# Substitutions in a nanobody against a Selenomonadales cytotoxin

The target is a cytotoxin from Selenomonadales, or possibly one domain of it. Its site combines a helical surface with neighboring strands and mixes hydrophobic and charged side chains.

Target sequence: MPKISRSDKFIKELRKLVGKGVLTIEQVEKFLRLIEENPRHPSLRIKKIQGTADIFEASVNMSVRVSFQYIKPDTVYLRNIGEHDMTLKRP

Starting nanobody: QVQLVESGGGLVQAGGSLRLACIASGRTDSLKAMAWFRQAPGKEREFVAAIALLIERTYYGESVKGRFTISRDNAKNTVYLQMNRLKPEDTAVYFCAAPPPYSFDGEEEEKYVFWGQGTQVTVSS

Here is the predicted structure of the unmutated complex.
């Protein structure tokens, strides 16, 4: 199972999205379980962010995305979480 | 190999506040949660609060909701329990606990394998 770490910015963004009502804590917990247990699950819709060497995007729900990196040997580093347009602008 | 050390216990009058701290050391990088339990004399150990460390989701026992706040300080591997509006019924030894590496939290004490030695909180009327 990968280790999961995250930026301080990720937590601040997560709190804002939950406060706006576009994201629930339960959705984030499901996302984290999928990343740990079944990272190839198609609902994650993982894709590389164009214009970056090693930053990827995954889906949490219909409108919310997470940008992340794989850090060897075993870490998924969560960078940003936001509504779709924001994660593409600030990967 | 995780060691937990509590601090901040003491004697306080009803209506007062205390802040407990739990410092984790050792192999803490795979811990997903930390929790507080308490045990009053002659009673079973009772769940107080837990925090999921990555996303800082918190859970509270019914008897402490609205009065106690669990939080963390990532820089120091420290979890806090802020206890406000204390009542004599809150008198207990408070224990910090953590589940095995990579395991999730819960209210059941059986999920927790690392335990501190406890800190006494006494609330006088």
């Amino acid at each position: 199972m990968p280790k999961i770490s995250r930026s301080d910015k990720f937590i601040k963004e997560l709190r804002k999205l939950v406060g706006k009502g576009v994201l629930t804590i339960e959705q984030v917990e499901k996302f984290l379980r999928l990343i740990e247990e079944n990272p190839r699950h198609p609902s994650l819709r993982i894709k590389k962010i164009q214009g970056t060497a090693d930053i990827f995007e995954a889906s949490v729900n219909m409108s919310v995305r997470v940008s992340f990196q794989y850090i060897k040997p075993d870490t998924v580093y969560l960078r940003n979480i936001g509504e779709h347009d924001m994660t593409l602008k600030r990967p | 190999q995780v060691q937990l050390v509590e601090s901040g216990g003491g004697l306080v009058q009803a209506g007062g506040s205390l802040r407990l701290a739990c410092i984790a050391s050792g192999r803490t990088d795979s811990l997903k949660a930390m929790a507080w339990f308490r045990q009053a004399p002659g009673k079973e150990r009772e769940f107080v609060a837990a925090i999921a460390l990555l996303i800082e989701r918190t859970y509270y026992g019914e008897s402490v909701k609205g009065r106690f706040t669990i939080s963390r300080d990532n820089a120091k591997n420290t979890v806090y329990l802020q206890m406000n509006r204390l009542k004599p019924e809150d008198t207990a030894v408070y224990f910090c606990a953590a589940p095995p590496p990579y395991s999730f939290d819960g209210e059941e004490e059986e999920k927790y394998v690392f335990w501190g030695q406890g800190t006494q909180v006494t609330v006088s009327s």

Numbering runs sequentially along each chain, with no antibody scheme applied. All structures and binding effects described here are computed, and none is measured at the bench.

At the start, the nanobody's CDR2 supplies most of the contacts. Its L54 and I55 rest on hydrophobic target residues, while its E56 and R57 form salt bridges. Each mutant is built on, and compared with, the best design so far, which I call the template.

## L53K

L53K is predicted to weaken binding. The original CDR2 leucine only grazes the target's R6, and the lysine mutant has no reliable pose. A positive charge near that arginine may be unwelcome, but there are no new contacts to test the idea against.

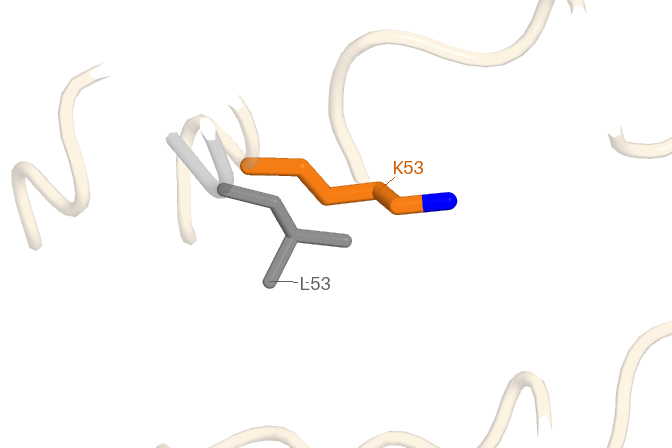
L53K, with the old side chain gray and the new one orange; target residues, blue in these close-ups, are too distant to appear. Throughout, dashed lines are the polar contacts of just the one model drawn; the text counts only contacts that most of the models share.

## R57Y

R57Y is predicted to boost binding, and it becomes the template. The CDR2 arginine lies against the target's I25 and forms a salt bridge with its E29, whereas tyrosine keeps only the I25 contact. An aromatic ring probably covers that hydrophobic side chain well enough to outweigh the lost charge pair.

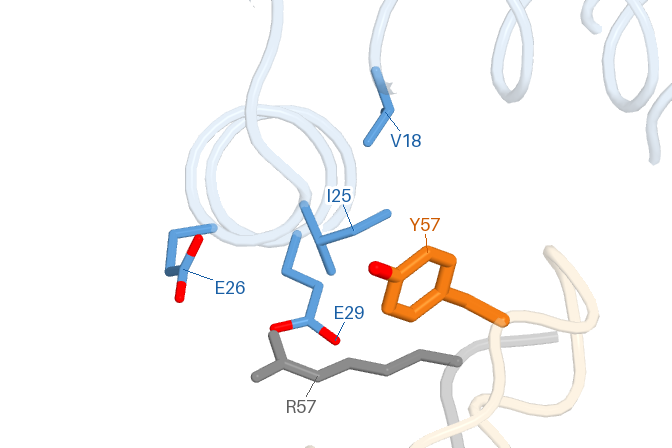
R57Y beside target residues V18, I25, E26 and E29.

## Y59H

With Y59H, predicted affinity is essentially unchanged, so the template stays. The CDR2 tyrosine hydrogen-bonds to the target's E29, while the shorter histidine makes no lasting contact. That bond appears to be worth little here.

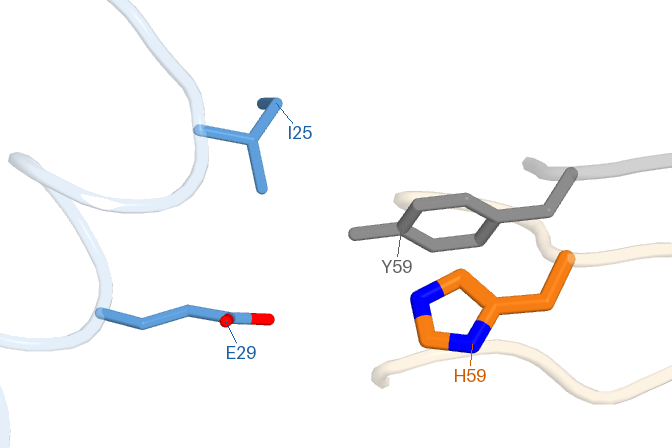
Y59H with target residues I25 and E29.

## L54Y

L54Y is a poorer predicted binder. The nanobody's leucine nestles among the target's I4, S5, R6 and L32, with a backbone hydrogen bond to R6. With tyrosine, no convincing pose emerges, suggesting that its long ring and polar tip fit this spot badly.

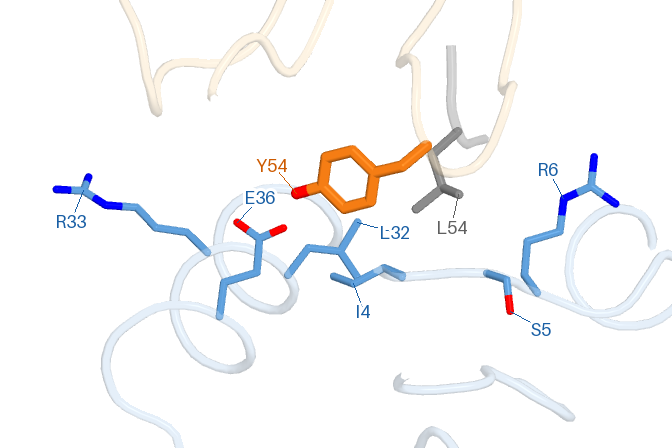
L54Y amid target residues I4, S5, R6, L32, R33 and E36.

## E56L+Y57F

E56L+Y57F is predicted to destabilize the complex. In CDR2, leucine gives up the glutamate's salt bridge to the target's R6 and merely brushes R6, I11 and R15. Phenylalanine keeps the target's I25 and adds L14, but the nanobody's I55 loses the target's I11. I suspect the missing salt bridge, although the two substitutions cannot be separated.

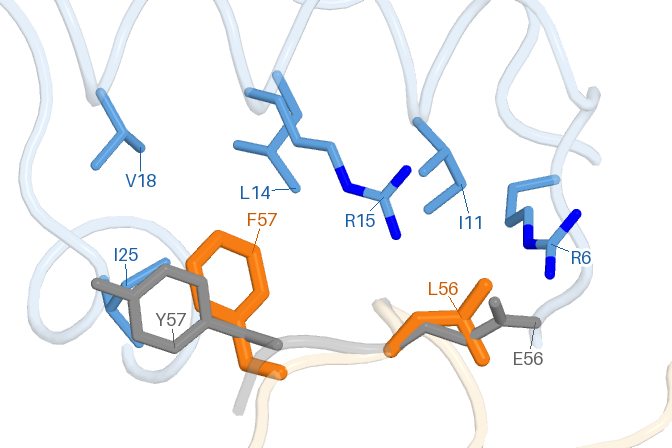
E56L+Y57F with target residues R6, I11, L14, R15, V18 and I25.

## P101R

P101R is predicted to strengthen binding greatly and is carried forward. The CDR3 proline has no persistent target contact. Arginine forms a salt bridge with the target's E37 and lies against its R33, despite their shared charge.

Next door, the nanobody's Y102 leaves the target's M1, settles on I4 and L32, and gains a backbone hydrogen bond to R33. The nanobody's D105 also stops crowding the target's like-charged E29. The gain probably reflects both the new charge pair and a better-seated loop.

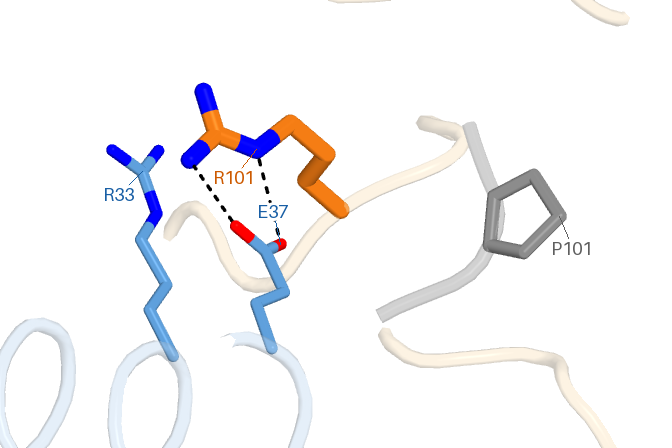
P101R near target residues R33 and E37, with the old binder laid onto the new pose.

## F104T

Predicted affinity is higher with F104T, which joins the template. The CDR3 phenylalanine contacts the target's I25, E29 and L32, with a backbone hydrogen bond to E29. Threonine touches K30 instead, and the nanobody's Y59 regains its hydrogen bond to the target's E29. A small polar residue may suit this charged stretch of helix, though the contacts alone do not explain the gain.

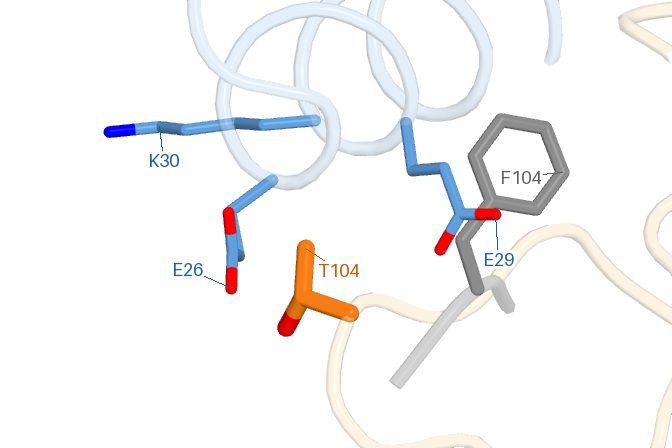
F104T near target residues E26, E29 and K30, with the old binder laid onto the new pose.

## R101E

R101E is predicted to diminish binding sharply. Reversing this CDR3 charge replaces the salt bridge to the target's E37 with a close approach of two acids, and the packing on R33 disappears. The nanobody's T104 also loses the target's K30. Taken with the proline result, this suggests that position 101 benefits from a positive charge facing E37.

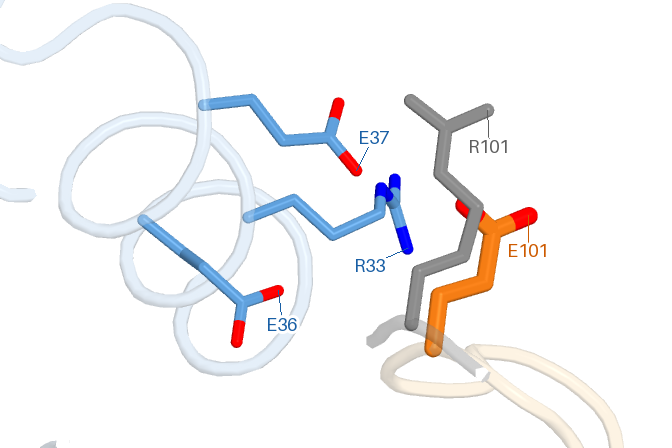
R101E with target residues R33, E36 and E37.

## I55F

I55F is a much poorer predicted binder. The CDR2 isoleucine sits in a hydrophobic patch formed by the target's I11, L14, I25 and V28, and the phenylalanine mutant finds no dependable pose. Both side chains are nonpolar, so the likely problem is the size and rigidity of the ring.

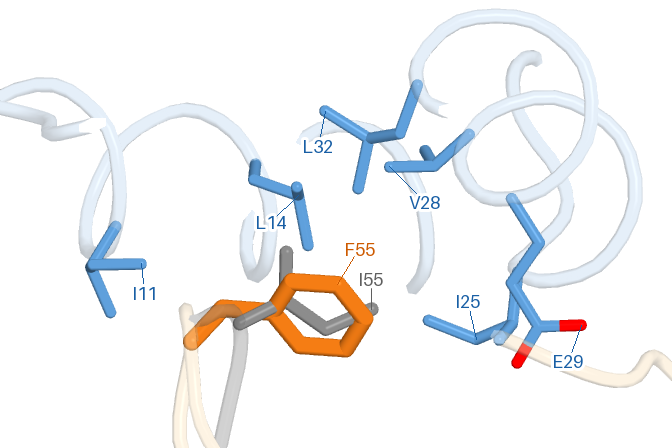
I55F among target residues I11, L14, I25, V28, E29 and L32.

## Y59D

Y59D is predicted to destabilize the complex severely. Aspartate loses the tyrosine's hydrogen bond to the target's E29, and the nanobody's T104 trades the target's K30 for a backbone hydrogen bond to E29. Histidine lost the same tyrosine bond without penalty on an earlier template, so the likelier cause is a negative charge in the vicinity of E29.

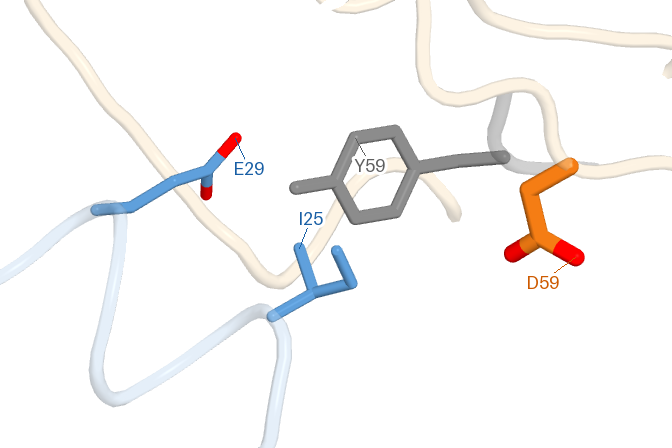
Y59D with target residues I25 and E29.

## L54Y with R101 and T104 present

On this template, L54Y is predicted to weaken binding drastically. Leucine still holds the target's I4, S5, R6 and L32, and tyrosine again leaves the pose unresolved. The remodeled CDR3 evidently cannot compensate for this change in CDR2.

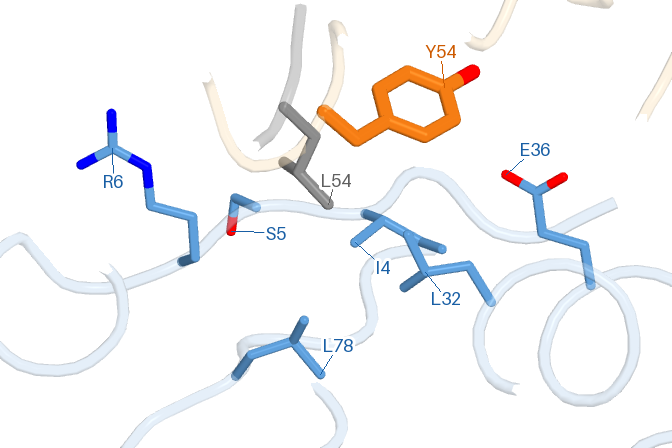
L54Y surrounded by target residues I4, S5, R6, L32, E36 and L78.

## Y102W

Predicted affinity is far lower with Y102W. The CDR3 tyrosine spans the target's I4, L32, R33 and E36. Tryptophan keeps L32 and R33 and hydrogen-bonds to E36, but loses I4. The nanobody's D29 also loses its salt bridge to the target's K3, and its T104 comes off the target's K30. The larger ring may be unable to sit between strand and helix as tyrosine does.

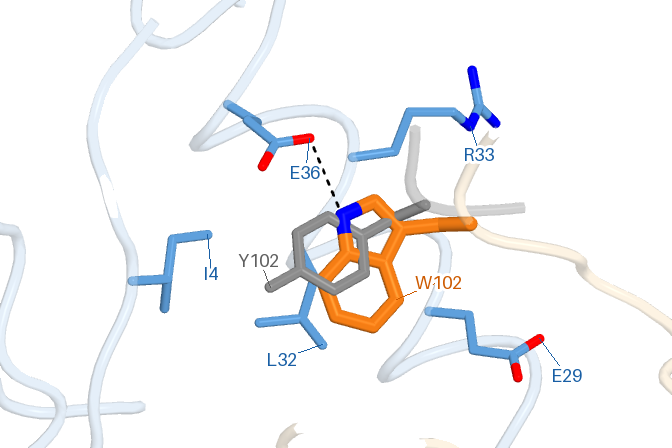
Y102W with target residues I4, E29, L32, R33 and E36.

## Y102Q

Y102Q is predicted to diminish binding markedly. Glutamine hydrogen-bonds to the target's E36 and to the backbone of P2 and I4, and lies against K3, I4 and E36. However, it gives up the tyrosine's packing on L32 and R33, and the nanobody's T104 again loses the target's K30. Extra hydrogen bonds seem a poor substitute for a ring against the helix.

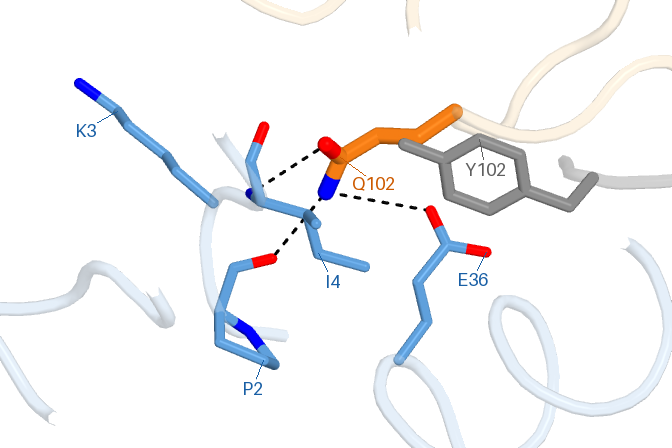
Y102Q near target residues P2, K3, I4 and E36, with the old binder laid onto the new pose.

## L54I+S103G

L54I+S103G is a far poorer predicted binder. In CDR2, isoleucine keeps the target's I4 and L32 and the backbone bond to R6, but no longer packs against S5 or R6. In CDR3, glycine loses the serine's faint contact with the target's E29 and R33.

Elsewhere, the nanobody's R101 lets go of the target's R33 and E37, its I55 loses I11, and its D105 approaches the like-charged E29. Altered branching at 54, a looser CDR3, or both could be responsible.

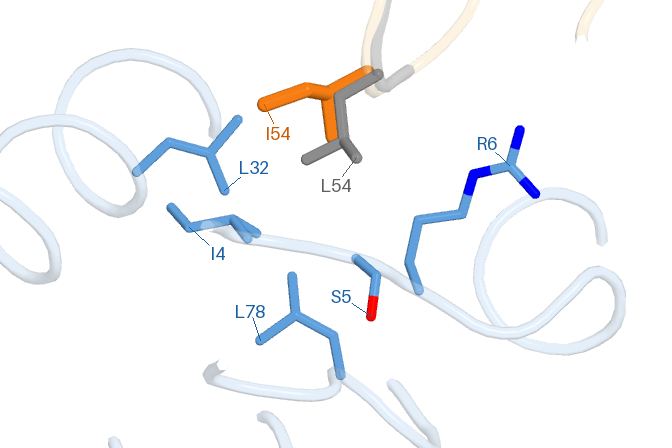
The L54I substitution with target residues I4, S5, R6, L32 and L78.

## S103T+G106V

S103T+G106V is predicted to stabilize the complex, and both CDR3 substitutions enter the template. Threonine, like serine, only skims the target's E29 and R33, and neither glycine nor valine at 106 makes steady contact. The nanobody's T104, however, moves from the target's K30 onto I25 and E26, while its Y59 loses the bond to E29. The β-branched residues may restrain the loop favorably, but neither can be credited alone.

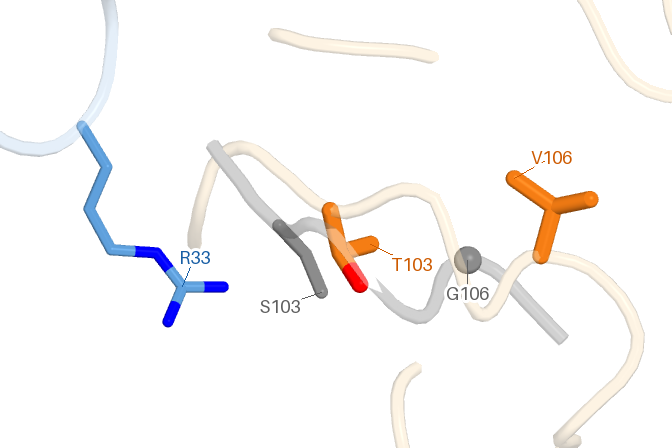
S103T+G106V with target residue R33.

## I55G

I55G is predicted to weaken binding substantially. Glycine abandons the target's I11, L14, I25 and V28, and the pose shifts. The nanobody's L54 loses the target's I4 and S5 and its backbone bond to R6, landing on F10. Its L53 meets the target's I25, and its R27 hydrogen-bonds to the backbone of the target's M1. Isoleucine therefore seems to hold CDR2 in register: glycine leaves the patch empty, while phenylalanine probably overfills it.

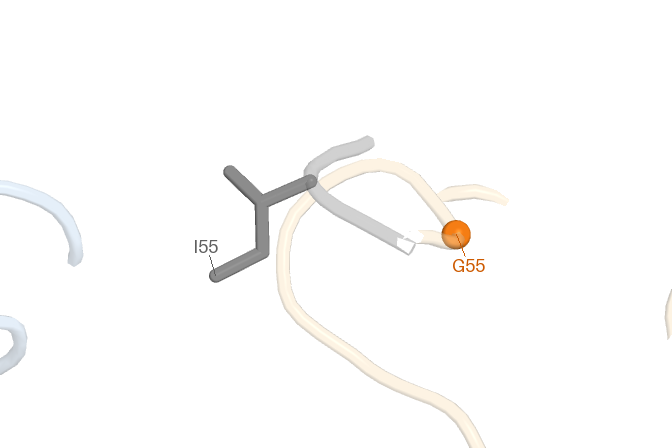
I55G, with the old binder laid onto the new pose and no target residue close enough to draw.

## A52L+Y102F

With A52L+Y102F, predicted affinity is much lower. In CDR2, leucine swaps the alanine's glancing contact with the target's E29 for one with I25, and the nanobody's I55 loses I25. In CDR3, phenylalanine keeps the target's L32 and the backbone bond to R33, but sheds the tyrosine's packing on I4, E29, R33 and E36. Either added bulk at 52 or the missing hydroxyl at 102 could be to blame.

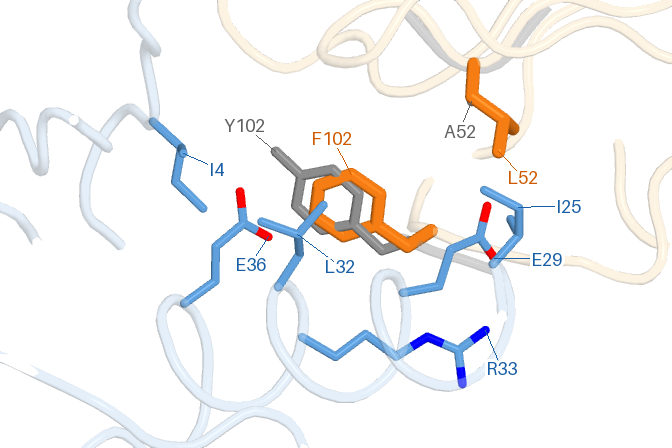
A52L+Y102F with target residues I4, I25, E29, L32, R33 and E36.

## L54F+I55L

L54F+I55L is predicted to destabilize the complex considerably. Phenylalanine keeps all of the leucine's contacts and adds the target's L78, so a ring at 54 can be accommodated. Leucine at 55 retains the target's V28 but exchanges I11, L14 and I25 for E29 and L32. The nanobody's Y102 loses the target's I4, and its T104 loses I25. Leaving the hydrophobic patch is a plausible cause, though neither substitution is isolated.

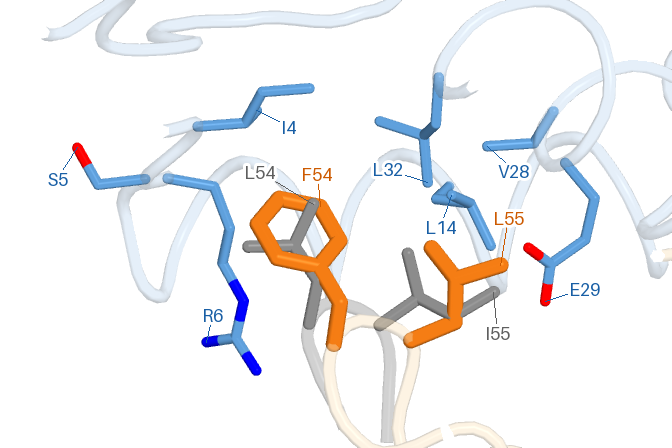
L54F+I55L with target residues I4, S5, R6, L14, V28, E29 and L32.

## Y112A

Y112A is predicted to diminish binding greatly. Neither residue at this CDR3 position steadily touches the target. Yet the nanobody's Y102 loses the target's I4 and its backbone bond to R33, and its T104 loses I25. I infer that Y112 supports the loop's shape from within the nanobody.

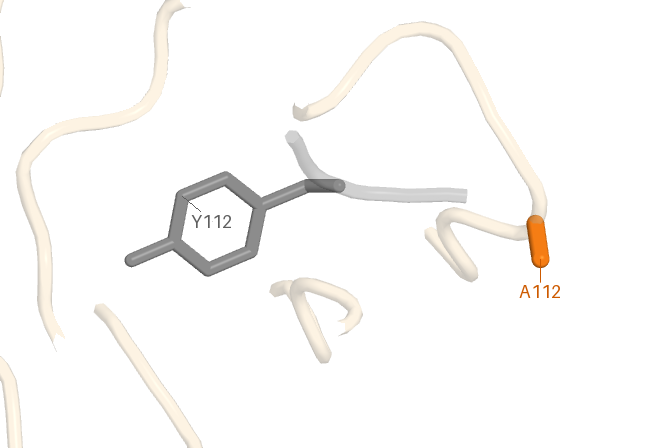
Y112A, with the old binder laid onto the new pose and no target residue within drawing range.

## The resulting complex

The best design carries R57Y+P101R+S103T+F104T+G106V. It is a far better predicted binder than the starting nanobody, and its interface is modeled with confidence.

Final nanobody: QVQLVESGGGLVQAGGSLRLACIASGRTDSLKAMAWFRQAPGKEREFVAAIALLIEYTYYGESVKGRFTISRDNAKNTVYLQMNRLKPEDTAVYFCAAPPRYTTDVEEEEKYVFWGQGTQVTVSS

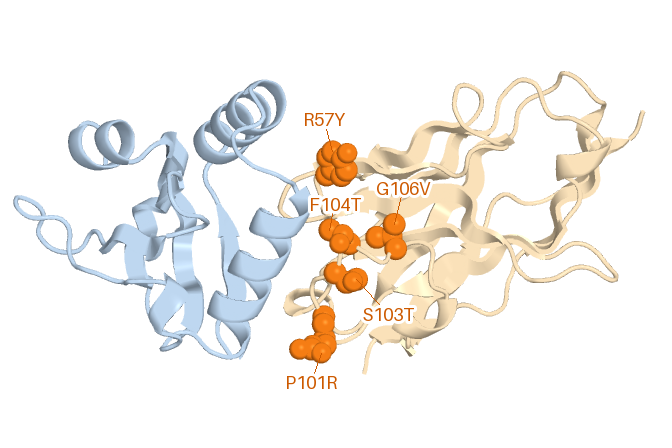
The whole final complex, with the target pale blue, the binder pale orange and side chains that differ from the start shown as orange spheres.

## What this target wants from a binder

The predictions favor closely fitted aliphatic side chains in CDR2: leucine at 54 against the target's I4, S5, R6 and L32, and isoleucine at 55 in its I11, L14, I25 and V28 patch. Beside them, tyrosine at 57 covers the target's I25. In CDR3, they favor tyrosine at 102, spanning the target's I4 and the helix around L32 and R33, and threonine at 104 against its I25, E26 and E29. T103 and V106, taken together, and Y112 probably shape that loop.

Complementary charges surround this core, most clearly the nanobody's R101 facing the target's E37. The nanobody's E56 also pairs with the target's R6 and R15, and its K32 with the target's E36, though neither is tested alone.

The predictions argue against acids at nanobody positions 59 and 101, lysine at 53, tyrosine at 54, phenylalanine or glycine at 55, tryptophan or glutamine at 102, and trimming Y112 to alanine. Overall, they favor preserving the fit of the hydrophobic anchors and the shape of CDR3 over simply adding bulk or hydrogen bonds.